# Fitting a minibinder to a PadR regulator

The surface this binder covers on its target, a PadR family transcriptional regulator from Actinomycetes, spans helices and neighbouring strands. It mixes aromatic rings, exposed glycines and positively charged side chains. The 65-residue minibinder meets it with a sheet, loops and a helix.

Target: MDSDRRAQWLRGVLAPCVLALLARRESYGYELARELAAAGLGEIPGGTLYPLLLRLERDHLVESVWREGTTGPARKYYRATTAGRRALRELTADWEVFSRGVASILGKGQA

Starting binder: MEIVFYDKNGTPEAELGTDDEGDRFLLYFDENGLPLAAKFLDEDEKDIVRVYRELLAEVKEAAKQ

Predicted structure:
């Protein structure tokens, strides 16, 4: 996928993706970037990912704590709050409806 | 506009940026140049040096744990 197109499409969905990862287990920024890349979403710059984490925390959808690293530096871990898990359920339902609509229209263009 | 601050060895130490909603932020990097922590600048905290010092203090305090 073209990297510019990927970035444009991600603007609207990266926050739900990050929130979903943090709802599964707490994590830190570097690990989140690696998980997003492994899912095929490309390399997410720190200048994109970290302000997103700050916004989620400001909105009380995630919370953070510093943890001492076993073999590396101390890292700021994030996890979804109860409000964050509730928001994730709504966002996921909205995405399912939205993505089906997009797929329906794009499928018509192939006919 | 992005502004990158470097340490004495030429490794990125911090970045001043603006997110997609227009909020300015400071991003701090570890000794390997990898992002580690960030903090928003708000309307009343226009002193980048002070915000940078606060973020560095937070990182250093965490490292003492």

All structures and binding outcomes here are computed, and none is measured in the lab. Each design makes substitutions in the parent sequence, the best binder predicted so far, and is compared with it.

## The amino terminus and the sheet's edges

Q: Binder Met1 has no lasting contact with the target. How does M1Q affect predicted binding?

A: It improves, and M1Q enters the parent sequence. Gln1 also stays clear of the target, while binder Asp20 loses its salt bridge to target Arg11 and binder Ala38 leaves target Tyr50. The contacts don't explain the gain.

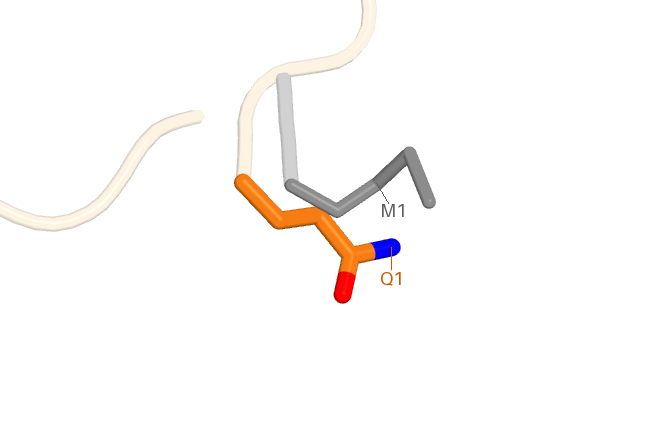
M1Q, with no target residue near enough to draw; close-ups show old side chains in gray, new ones in orange and target residues in blue. Each close-up shows one of several predicted models, with close polar atoms joined by dashes; only those that persist from model to model count as bonds in the text.

Q: Binder Lys39 grazes target Leu54, and binder Glu58 rests against and hydrogen-bonds to target Trp66. Before ordering K39R with E58L, should we expect binding to suffer?

A: Yes, predicted binding falls. Arg39 still grazes Leu54, but Leu58, which cannot hydrogen-bond through its side chain, leaves Trp66. Either substitution could be responsible.

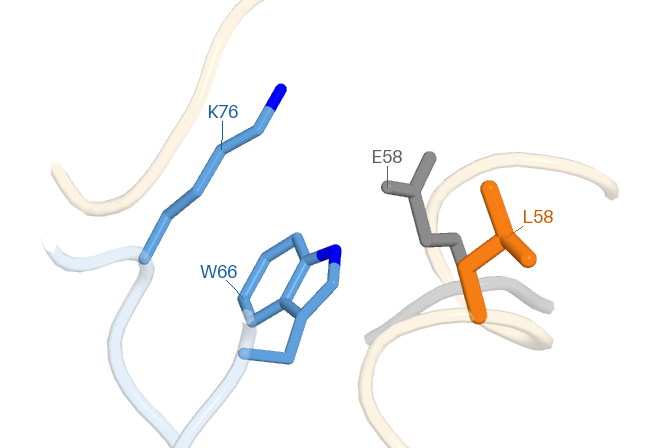
E58L beside target Trp66 and Lys76.

Q: Binder Ile3 sits off the interface, Asp23 forms a salt bridge with target Arg58, and binder Leu34 lies against target Tyr30. Claim: I3Q, D23N and L34I together improve predicted binding. Agree?

A: Agree, and all three carry forward. Gln3 remains uninvolved, Ile34 keeps Tyr30, and neutral Asn23 only brushes target Arg55 and Arg58. Binder Asp20 regains Arg11, binder Glu21 pairs with Arg55, and binder Ala38 returns to target Tyr50. These gains may outweigh the lost bridge, though no single substitution can take credit.

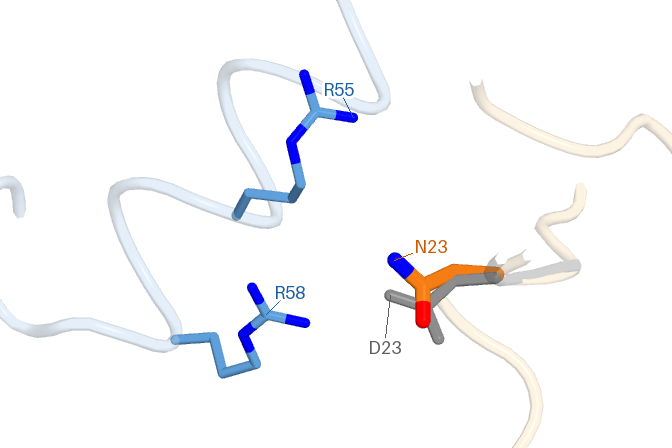
D23N beside target Arg55 and Arg58.

Q: Binder Lys39, on strand 4, skims target Leu54. What is the predicted effect of K39R alone?

A: Binding weakens. Arginine keeps the charge and the faint contact, leaving no visible cause. K39R may therefore account for some of the earlier loss with E58L.

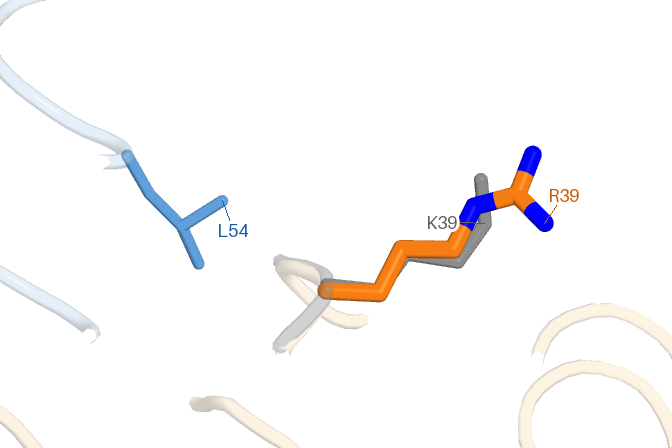
K39R beside target Leu54.

Q: Binder Lys64 lies on the helix, off the interface. Is pairing K64A with K39R, beside target Leu54, expected to hurt binding?

A: Yes, predicted binding drops. Ala64 gains no partner and Arg39 still skims Leu54. Removing a positive charge elsewhere apparently fails to offset K39R.

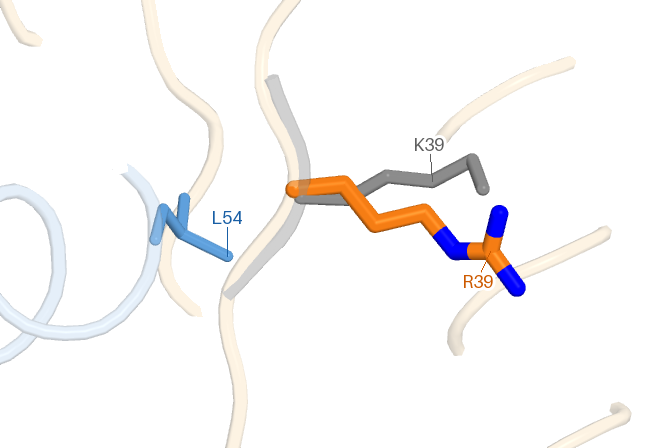
K39R and target Leu54 in the design that also carries K64A.

## Strand 4 and the region around target Trp66

Q: Binder Ala37 sits against target Trp66, while binder Val49 makes no regular contact. Claim: A37N with V49P is a better predicted binder. Agree?

A: Disagree; it is about equal, and the parent sequence stays. Asn37 keeps Trp66 and Pro49 remains off the interface. Binder Phe40 gains target Pro51 as binder Ala38 loses target Tyr50. Proline can strain a helix, so opposing effects may be cancelling.

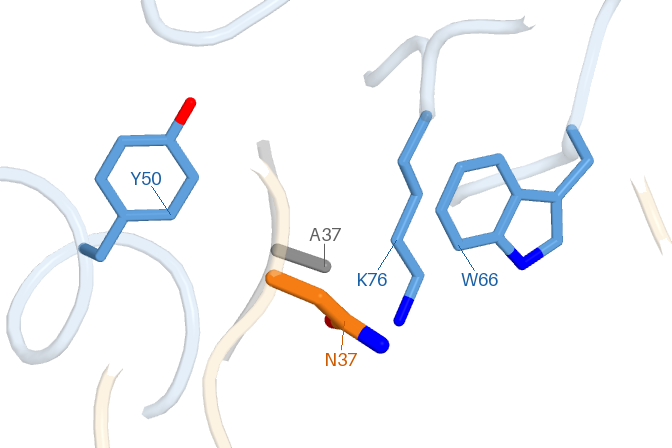
A37N among target Tyr50, Trp66 and Lys76.

Q: Binder Ala38 nestles against target Tyr50 and Leu54. What does A38H do to predicted binding?

A: It falls sharply, and the binder can no longer be placed reliably. A histidine ring probably cannot fit where a methyl group sits between the sheet and the target helix.

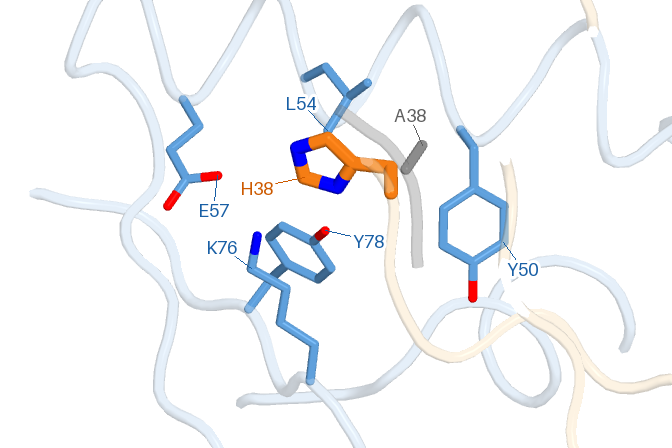
A38H with target Tyr50, Leu54, Glu57, Lys76 and Tyr78.

Q: Binder Asn23 brushes target Arg55 and Arg58. Binder Glu58 touches and hydrogen-bonds to target Trp66 and pairs with target Lys76. Would N23K with E58R hurt predicted binding?

A: Yes, badly. Lys23 only grazes target Arg58, the binder's new Arg58 finds no partner, and binder Asp20 loses target Arg11. Both substitutions put positive charge near positive target residues, so repulsion is plausible.

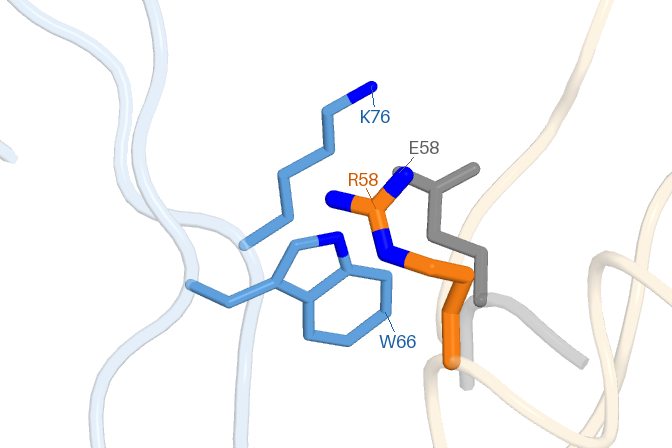
E58R beside target Trp66 and Lys76.

Q: Binder Leu36 leans on target Pro73, and binder Ala37 on target Trp66. Claim: L36V with A37N beats the parent sequence in predicted binding. Agree?

A: Agree, and both join the parent sequence. Val36 lightly meets target Tyr50, Trp66, Arg75 and Lys76. Asn37 keeps Trp66 and hydrogen-bonds to Lys76, while binder Phe40 gains target Pro51. Meanwhile, binder Glu58 loses its bonds to Trp66 and Lys76, and binder Ala38 leaves target Leu54.

Asn37 lacked that hydrogen bond alongside V49P, so the smaller valine may help it settle, although neither substitution is tested alone.

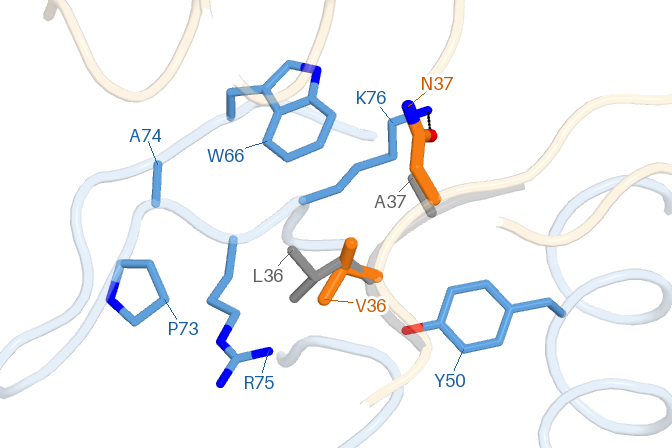
L36V and A37N near target Tyr50, Trp66, Pro73 and Lys76.

## The binder's loops

Q: Binder Asp19 touches target Pro51 and pairs with Arg55; binder Glu21 pairs with target Arg55 and Arg58. Binder Pro35 rests on target Tyr50, with a backbone hydrogen bond to it. How do D19N, E21R and P35L together affect predicted binding?

A: It drops steeply, with no dependable bound arrangement. Neutralising one acid and reversing another probably spoils the attraction to the arginines, and losing proline may loosen its loop.

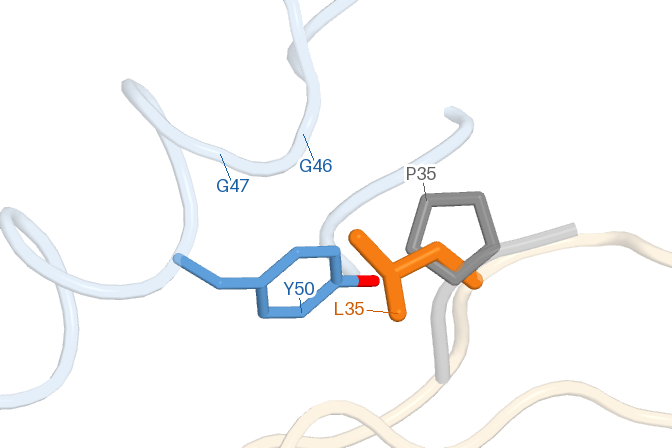
P35L near target Gly46, Gly47 and Tyr50.

Q: Binder Asp30 skims target Arg75, and binder Pro35 holds target Tyr50. Should we expect D30N with P35A to harm binding?

A: Yes, the predicted loss is large. Asn30 leaves Arg75, but Ala35 keeps both the contact and the backbone bond with Tyr50. Binder Ala38 regains target Leu54 as binder Phe40 loses target Pro51. Lost loop rigidity or lost negative charge could explain it.

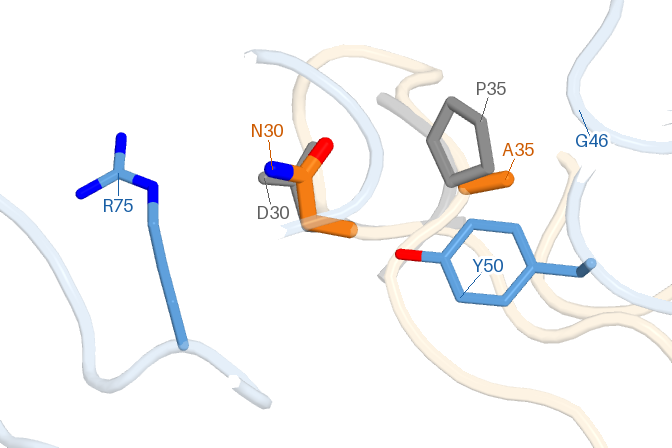
P35A and D30N with target Gly46, Tyr50 and Arg75.

Q: Binder Asn23 brushes target Arg55 and Arg58, while binder Ile34 and Pro35 meet target Tyr30 and Tyr50, respectively. Claim: N23W, I34W and P35S improve predicted binding. Agree?

A: Disagree; it is much worse. Trp23 only grazes Arg58, Trp34 keeps Tyr30, Ser35 preserves the Tyr50 interactions, and binder Ala38 regains target Leu54. These contacts reveal little, but bulky rings or a more flexible loop may be costly.

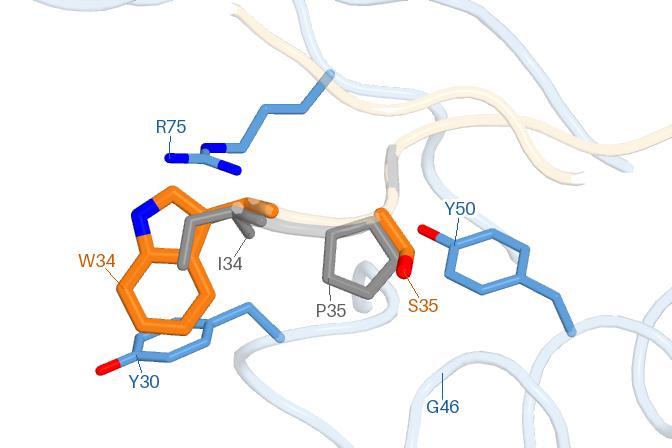
P35S and I34W with target Tyr30, Gly46, Tyr50 and Arg75.

## The central face and the binder's helix

Q: Binder Phe40 lies across target Pro51, Leu54 and Arg55. What is the predicted outcome of F40Y?

A: Binding is greatly impaired. Tyr40 keeps Leu54 and hydrogen-bonds to the Pro51 backbone, but no longer fits snugly against Pro51 or Arg55. Accommodating the hydroxyl probably shifts the ring, costing more than the new bond returns.

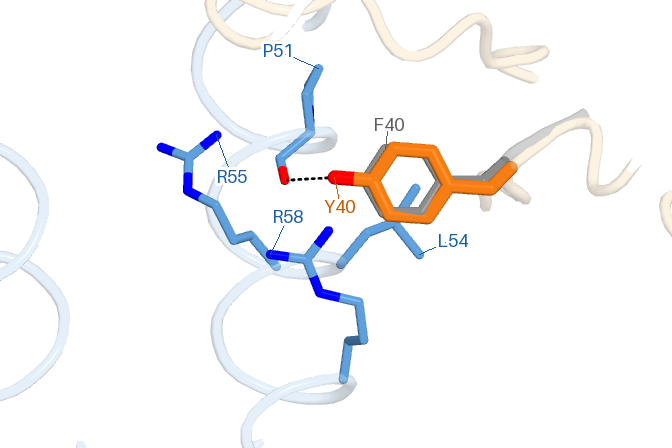
F40Y among target Pro51, Leu54, Arg55 and Arg58.

Q: Binder Pro35 holds target Tyr50, and binder Ala62 sits against target Trp66. Is P35K with A62E expected to hurt binding?

A: Yes, severely, and the predicted placement becomes uncertain. Both put long, charged side chains where compact ones meet aromatic rings, so either could disturb the fit.

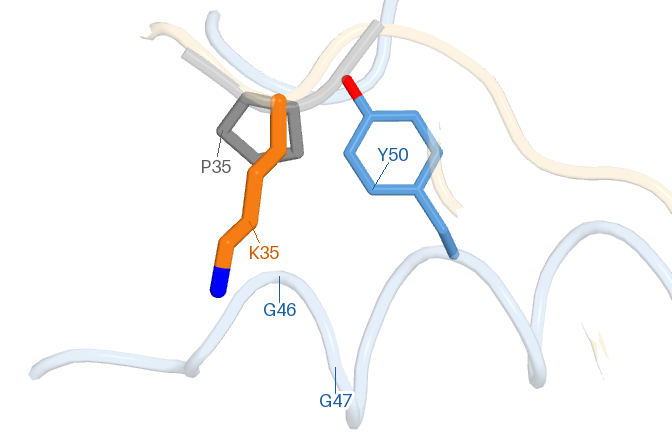
P35K near target Gly46, Gly47 and Tyr50.

Q: Binder Leu27 covers target Gly46 and Tyr50, while binder Glu58 now just brushes target Trp66 and Lys76. Claim: L27Y with E58A improves predicted binding. Agree?

A: Disagree; it is far weaker, with no trustworthy docking position. Tyrosine may be too large so near the target backbone, though losing the glutamate could also matter.

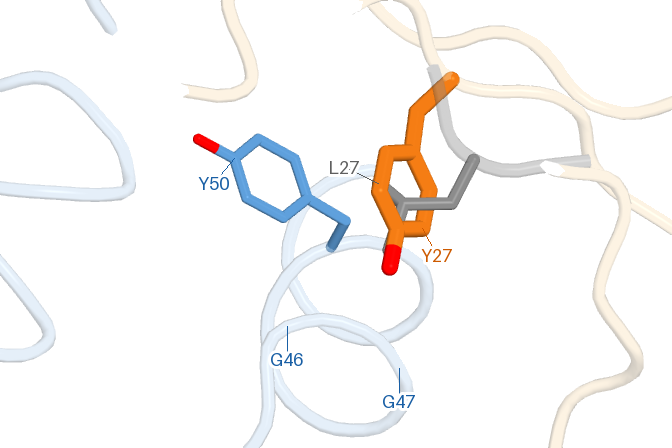
L27Y against target Gly46, Gly47 and Tyr50.

Q: Binder Val36 lightly meets target Tyr50, Trp66, Arg75 and Lys76, and binder Glu58 skims Trp66 and Lys76. How does V36Y with E58G fare in predicted binding?

A: Much worse. Tyr36 settles against Trp66 and Gly58 loses touch with the target. Binder Pro35 gains target Gly46 and binder Ala38 regains target Leu54. Despite those additions, tyrosine may crowd the site, or glycine may destabilise the helix.

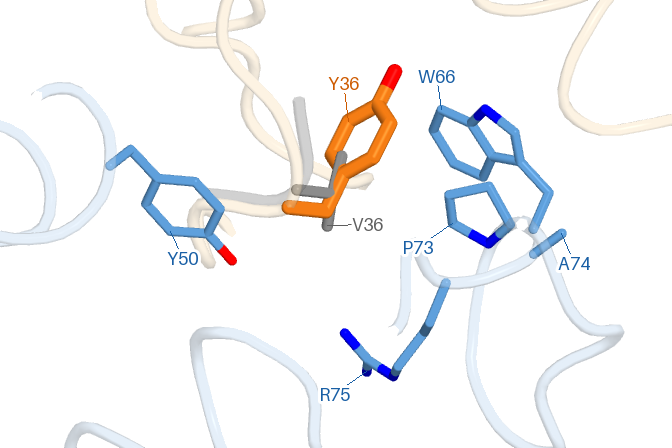
V36Y among target Tyr50, Trp66, Pro73 and Arg75.

## The whole interface

The best design carries M1Q, I3Q, D23N, L34I, L36V and A37N. Its predicted binding is far better than the starting binder's, and its interface is modelled with confidence.

Final binder: QEQVFYDKNGTPEAELGTDDEGNRFLLYFDENGIPVNAKFLDEDEKDIVRVYRELLAEVKEAAKQ

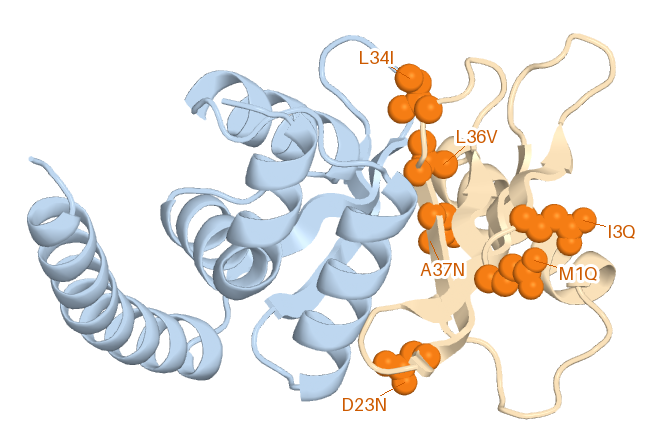
The final complex, with the target pale blue, the binder pale orange and substituted side chains as orange spheres.

The predictions favor a close-fitting nonpolar centre bordered by acids. Binder Phe25, Leu27, Ala38 and Phe40 cover the target's helical patch of Gly46, Gly47, Tyr50, Pro51 and Leu54. Binder Asp19, Asp20 and Glu21 supply negative charge for target Arg11, Arg55 and Arg58, while position 23 tolerates neutral asparagine.

Binder Ile34 meets target Tyr30, and Pro35 holds target Tyr50. Around target Trp66, the favored arrangement uses compact binder residues Val36, Val59 and Ala62, with Asn37 also bonding to target Lys76.

The clearest substitutions to avoid are A38H, F40Y and K39R, each predicted to weaken binding on its own. Every design replacing binder Pro35 or Glu58 also fares worse, though always with other substitutions present. With that same caveat, the predictions argue against bulky rings at binder positions 23, 27, 34 and 36, and against positive charge facing the target's arginines and Lys76.